Side-chain replacements in a nanobody against a DUF2007 domain-containing protein

The target was a DUF2007 domain-containing protein from Tissierellia bacterium, possibly a single domain of it: MGDSTQYIMKEHYCPHCFAPYKEELCPTCGTRGNLSTPEDPIYYMEADYFLSPRIEDFLKETGIPYLKKGELGAGLTTRIGFSFEHDHYFIPLKAYKDFEEELKLFRQAVKTQE

The starting nanobody, numbered sequentially along its chain, was: QVQLVESGGGLVQAGGSLRLSCAASRRTSRIYAMAWFRQAPGKEREFVAKIRRRGGSTTYGDSVKGRFTISRDKGKNTVYLQMDSLKPEDTAVYYCAATPLPFDVTGPEYFLYWGQGTQVTVSS

In silico complex, binder last:
Amino acid sequence: MGDSTQYIMKEHYCPHCFAPYKEELCPTCGTRGNLSTPEDPIYYMEADYFLSPRIEDFLKETGIPYLKKGELGAGLTTRIGFSFEHDHYFIPLKAYKDFEEELKLFRQAVKTQE
Amino acid sequence: QVQLVESGGGLVQAGGSLRLSCAASRRTSRIYAMAWFRQAPGKEREFVAKIRRRGGSTTYGDSVKGRFTISRDKGKNTVYLQMDSLKPEDTAVYYCAATPLPFDVTGPEYFLYWGQGTQVTVSS
């Protein structure tokens, strides 16, 4: 018996984990997410100030759209400045899927080199 | 995805020369660098040479340094491997590969796109 799953709801999006999932509830945090959209921001990775320019060079040169979020906002001040915070990178779901192998390779390569 | 097609392989006598070509097509903006690897029967895949798409900097494996030259055309989508002073130990399947990574890496695990390979046989 052939069963086509193309007409069945396939993916949800967890706004707390920034990830798509297929279960009814997010397997990481238990949130009931809405259906995913191509623009949903998917969490890719975090970076310290050494790594941030390398990620951005990679994403820009490869043509992958992204959103960068820092732990400290523009108006926040630290005793050492902004350099001890991490940046977090998010990629729209559509692009995350289109560039999945490239994104995976970059993340693996960064871990291997350090 | 990125497509790579090698050409120019064949049979050559020791001391001779051969030129390999690799043409990249489809989504070539994803390519940061292109490279040649080779694999002889029963051996692991070996890095031969790499050239960056922008700037054109080159890197060579120790076993071919001084004998092989990697180059690219003006469009940056075709790379060449000029192989001079060939030895029987250069006999292998030569693979074109490409990577999106902006790193100076030579391991095959860092290359995402691969051609089907072209045989080079150097007779003694």

All structures and binding outcomes here were computed, not measured.

The first variant was R30K, in the binder's CDR1, where arginine formed salt bridges with target D98 and E102 and lay against F99. Predicted binding dropped. Lysine kept the E102 salt bridge and the F99 contact, but met D98 through a backbone hydrogen bond instead. Arginine's broad charged group was probably better at spanning both acids.

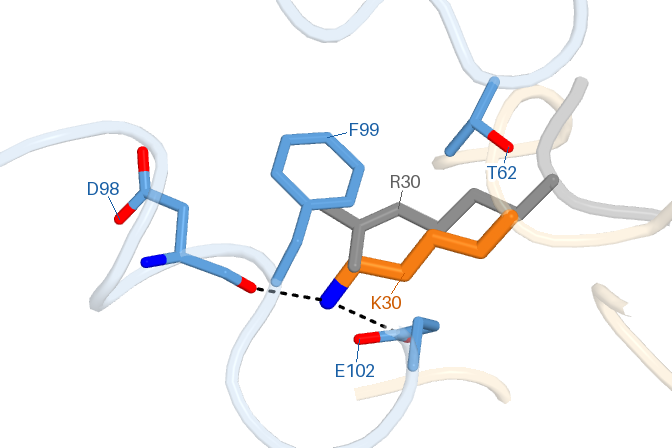
R30K with target T62, D98, F99 and E102, showing the old side chain in gray, the new one in orange and target residues in blue. Throughout, dashed lines are the polar contacts of just the one model drawn; the text follows the consensus of the predictions, so the two can differ.

Y113D replaced a CDR3 tyrosine that hydrogen-bonded to target E102. Recognition of the target was predicted to deteriorate sharply, and no reliable binding orientation emerged. The replacement likely exchanged a hydrogen-bond donor for a negative charge that the glutamate would repel.

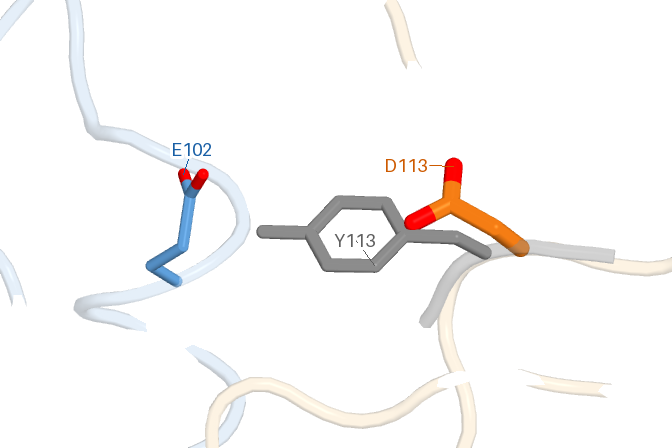
Y113D with target E102.

L101V shortened a CDR3 leucine that rested on target L105 and F106. Next to the parent sequence, still the starting design, this variant was predicted to bind far worse. Its placement was uncertain. Valine is also hydrophobic, but it branches closer to the backbone and may have fitted this helical surface poorly.

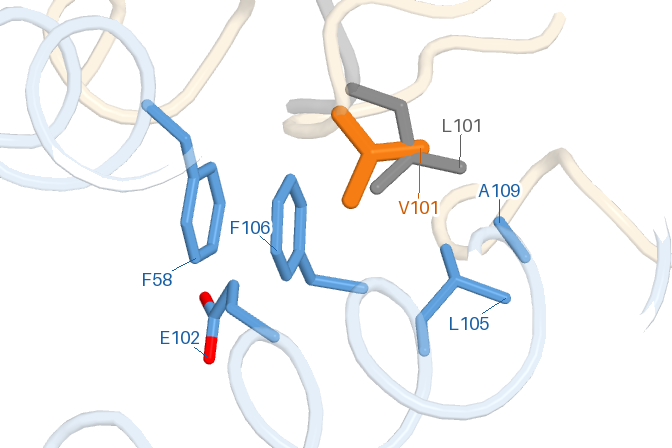
L101V with target F58, E102, L105, F106 and A109.

Y110V changed a CDR3 tyrosine that lay against target A109. The variant was predicted to bind much less tightly than the parent sequence, with no dependable model of the complex. A small alanine leaves room for a broad ring to lie over the helix, and valine probably could not cover that surface.

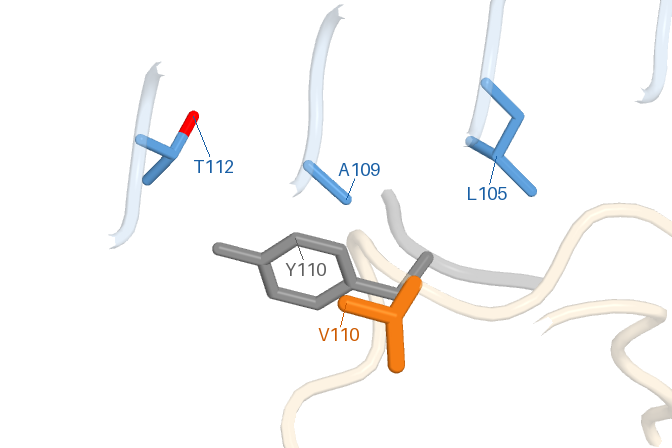
Y110V with target L105, A109 and T112.

P100L replaced a CDR3 proline nestled against target E102 and L105. With leucine there, predicted binding weakened greatly, and the nanobody found no convincing position. Proline is compact and restricts the backbone, so leucine may have crowded the site or loosened the loop.

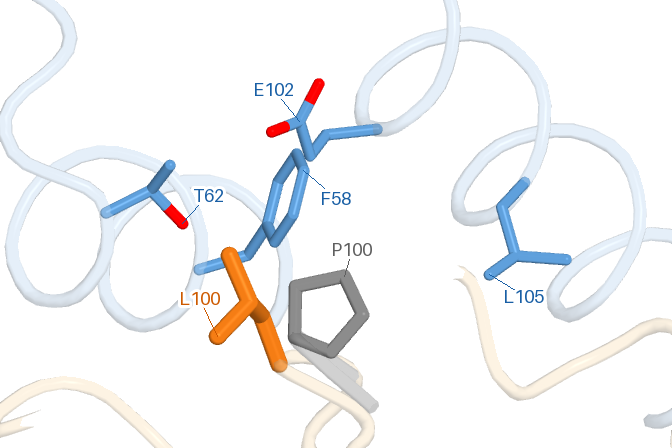
P100L with target F58, T62, E102 and L105.

R52E reversed the charge of a CDR2 residue that had no lasting contact with the target. On the predictions, I'd call it a winner. Glutamate made no steady contact either, but binder R54 gained a salt bridge to target D57, while binder P102 lost contact with target F106. The effect was presumably indirect, perhaps a repositioning of the arginine-rich loop. R52E was carried into the parent sequence.

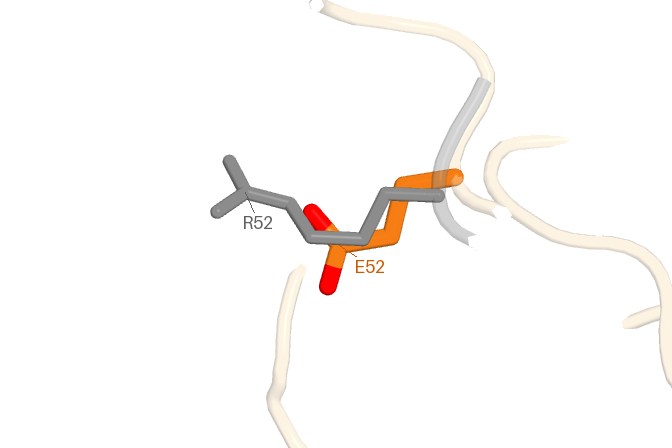
R52E, with no target residue close enough to be drawn.

L112T altered a CDR3 leucine that leaned on target E101 and E102. Predicted binding fell steeply, leaving no trustworthy arrangement of the complex. Glutamates have nonpolar carbons beneath their charged tips, and threonine was probably too short and polar to cover them as leucine did.

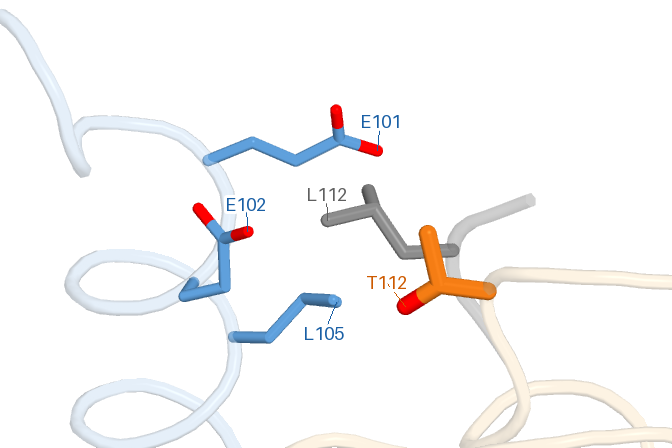
L112T with target E101, E102 and L105.

R54Y replaced the binder's CDR2 arginine that touched target E61 and formed salt bridges with it and D57. Recognition was expected to deteriorate. Tyrosine still lay against E61 and hydrogen-bonded to it, but the salt bridges were gone. This acidic stretch of helix seemed to prefer a positive charge to a neutral donor.

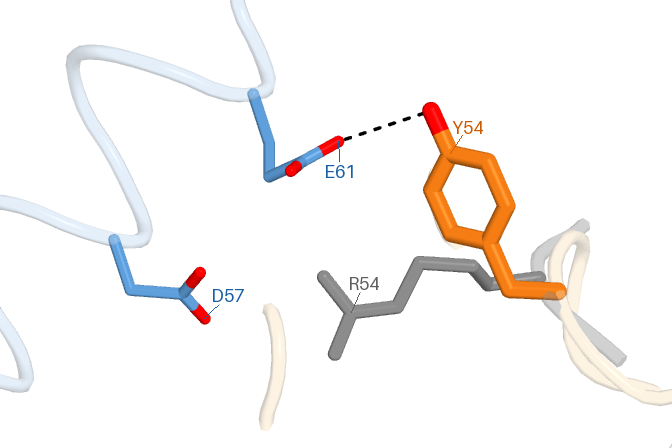
Binder R54Y with target D57 and E61.

Y110N put a small amide in place of the binder's ring over target A109. Next to the parent sequence, it bound worse in the prediction. Asparagine only grazed target L105 and A109. Binder L101, P102 and Y113 gained contacts with target A109, F106 and E102, respectively, while binder R54 lost its salt bridge to D57. The added contacts apparently did not make up for the missing ring.

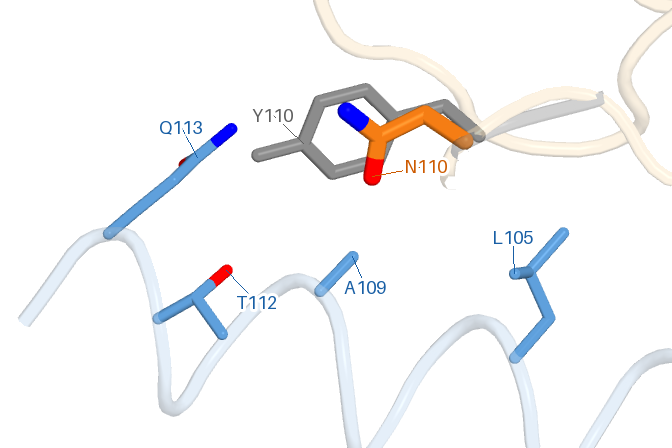
Y110N with target L105, A109, T112 and Q113.

Y110D placed an acid at the same binder position over target A109. This variant was predicted to bind far less tightly than the parent sequence and could not be placed with confidence. Valine, asparagine and aspartate all lacked tyrosine's reach and flat surface, the likely common problem, although the contacts did not explain why asparagine cost least.

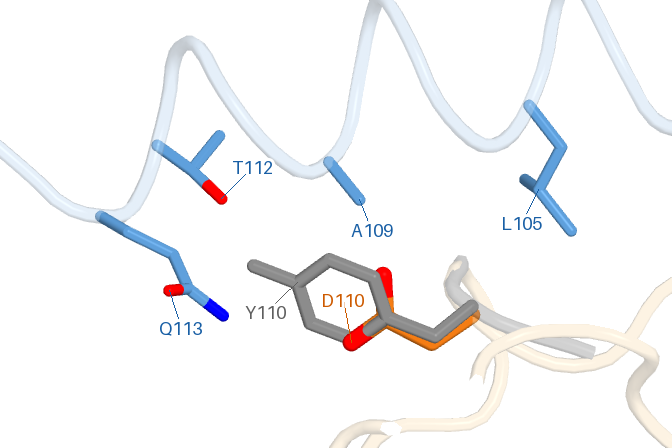
Y110D with target L105, A109, T112 and Q113.

L101Y enlarged the binder leucine resting on target L105 and F106. With this replacement, computed binding weakened severely, and no clear binding mode remained. Since both the smaller valine and the larger tyrosine fared badly, the site probably required a close match in shape.

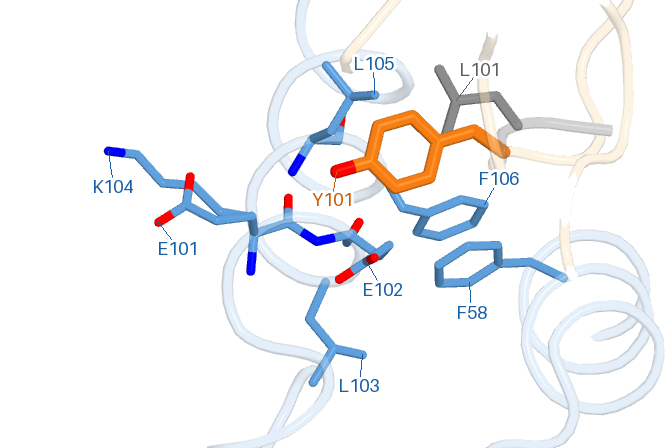
L101Y laid onto the earlier design's pose, with target F58, E101, E102, L103, K104, L105 and F106.

L112Q swapped the binder leucine against target E101 and E102 for glutamine. I'd call it a heavy loser for predicted binding, and the modelled complex was unreliable. Glutamine had enough length but a polar tip, suggesting that this position needed nonpolar bulk despite its acidic neighbors.

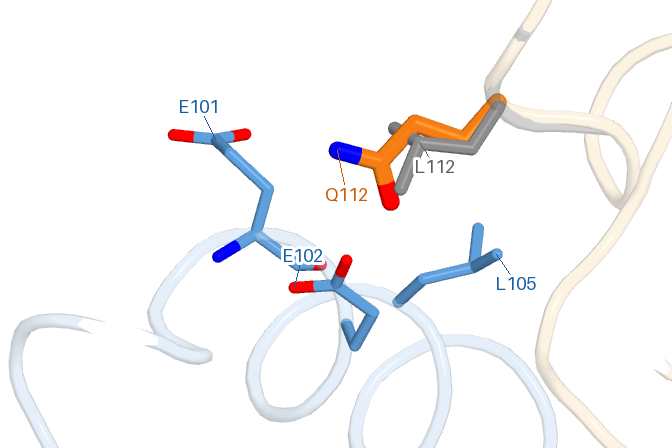
L112Q laid onto the earlier design's pose, with target E101, E102 and L105.

R53E reversed another CDR2 charge. In the parent sequence, this arginine formed a salt bridge with target E61 and a hydrogen bond to its backbone. Predicted binding dropped sharply, with no credible orientation on the target. Unlike position 52, this position engaged an acid directly, so glutamate likely turned attraction into repulsion.

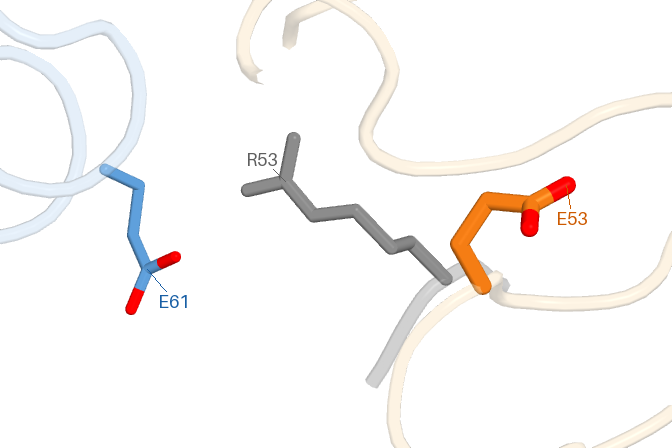
R53E with target E61.

P102N replaced a CDR3 proline that sat against target D57 and F58. Recognition of the target was predicted to improve. Asparagine kept the F58 contact and hydrogen-bonded to the backbone of target R54, while its own backbone also bonded to that arginine. Binder F103 and Y110 gained contacts with target Q113, the latter a hydrogen bond, although binder R54 lost its salt bridge to D57. The new polar bonds probably outweighed that loss, and P102N joined R52E in the parent sequence.

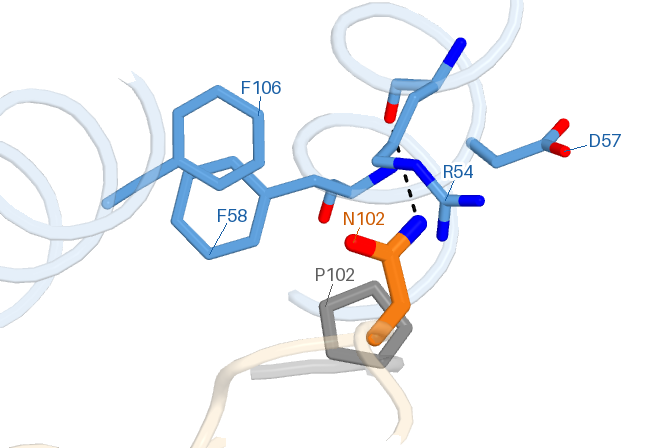
Binder P102N with target R54, D57, F58 and F106.

L101Y was then made in this updated parent sequence, again replacing the leucine on target L105 and F106. Next to its parent, the variant was predicted to bind far worse, and its position was unresolved. The neighboring asparagine had apparently not made the site any more accommodating to a large ring.

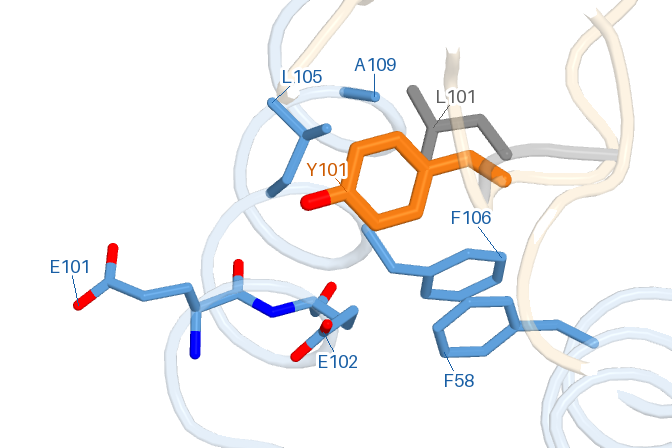
L101Y laid onto the earlier design's pose, with target F58, E101, E102, L105, F106 and A109.

L112V shortened the binder leucine on target E101 and E102 while keeping it nonpolar. The variant was predicted to bind much less tightly than the parent sequence. Valine only brushed those glutamates and target L105. Binder R54 and N102 gained bonds to target D57, and P100 met F58, but CDR1 lost the contacts of S29 with target T62 and the R30 salt bridge to E102. Together with threonine and glutamine, this suggested that position 112 needed both leucine's reach and its hydrophobicity.

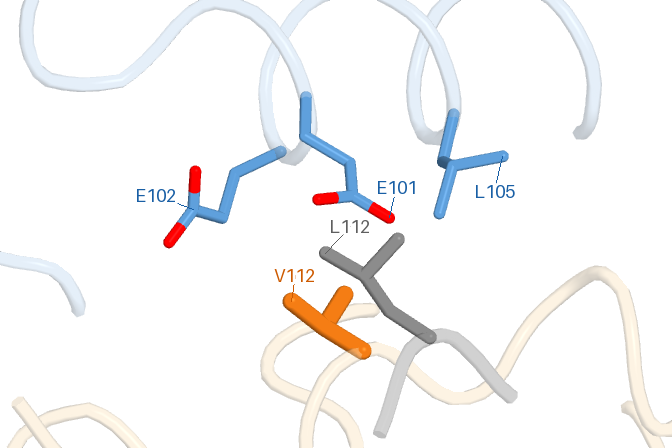
L112V with target E101, E102 and L105.

G55S added a side chain to a CDR2 glycine that had no persistent target contact. With serine, predicted binding improved. Serine had no steady contact either, so the contacts did not explain the gain, though it may have limited the loop's flexibility. G55S was kept.

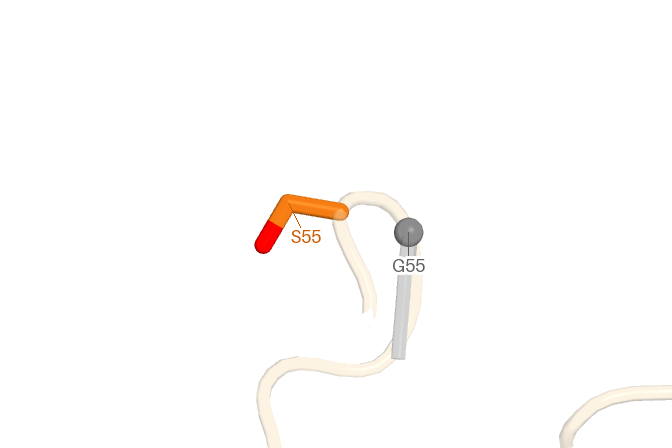
G55S, with no target residue close enough to be drawn.

The best design carried R52E/P102N/G55S. It had a confidently modelled interface and was predicted to bind far better than the starting nanobody.

Its sequence was: QVQLVESGGGLVQAGGSLRLSCAASRRTSRIYAMAWFRQAPGKEREFVAKIERRSGSTTYGDSVKGRFTISRDKGKNTVYLQMDSLKPEDTAVYYCAATPLNFDVTGPEYFLYWGQGTQVTVSS

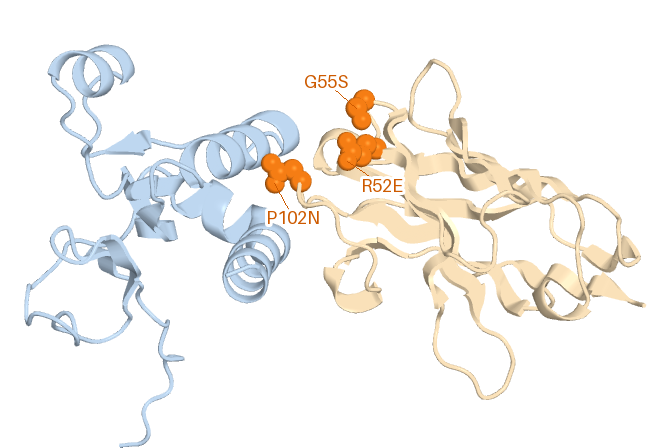
The final complex, with the target in pale blue, the binder in pale orange and side chains that differ from the start as orange spheres.

The predictions favored a binder whose CDR3 fitted closely over the target's helices. That meant compact P100 against target E102 and L105, leucine at 101 on target L105, F106 and A109, a broad tyrosine at 110 over A109, and leucine at 112 along target E101 and E102. Binder F103, never varied, covered target R54, F106, A109 and V110. At binder position 102, asparagine was preferred, offering hydrogen bonds to target R54 while still touching F58.

Around this core, the predictions favored positive charges and donors facing the target's acids: binder R30 at D98 and E102, binder R54 at E61, and Y113 at E102. Arginine at 53 was also preferred to glutamate, although it was not among the final design's main contacts. Glutamate at 52 and serine at 55 helped without steady contacts of their own. The predictions argued against placing acids opposite target E61 or E102, giving up the binder's arginines at 30 and 54, and changing the size or polarity of binder residues 100, 101, 110 and 112.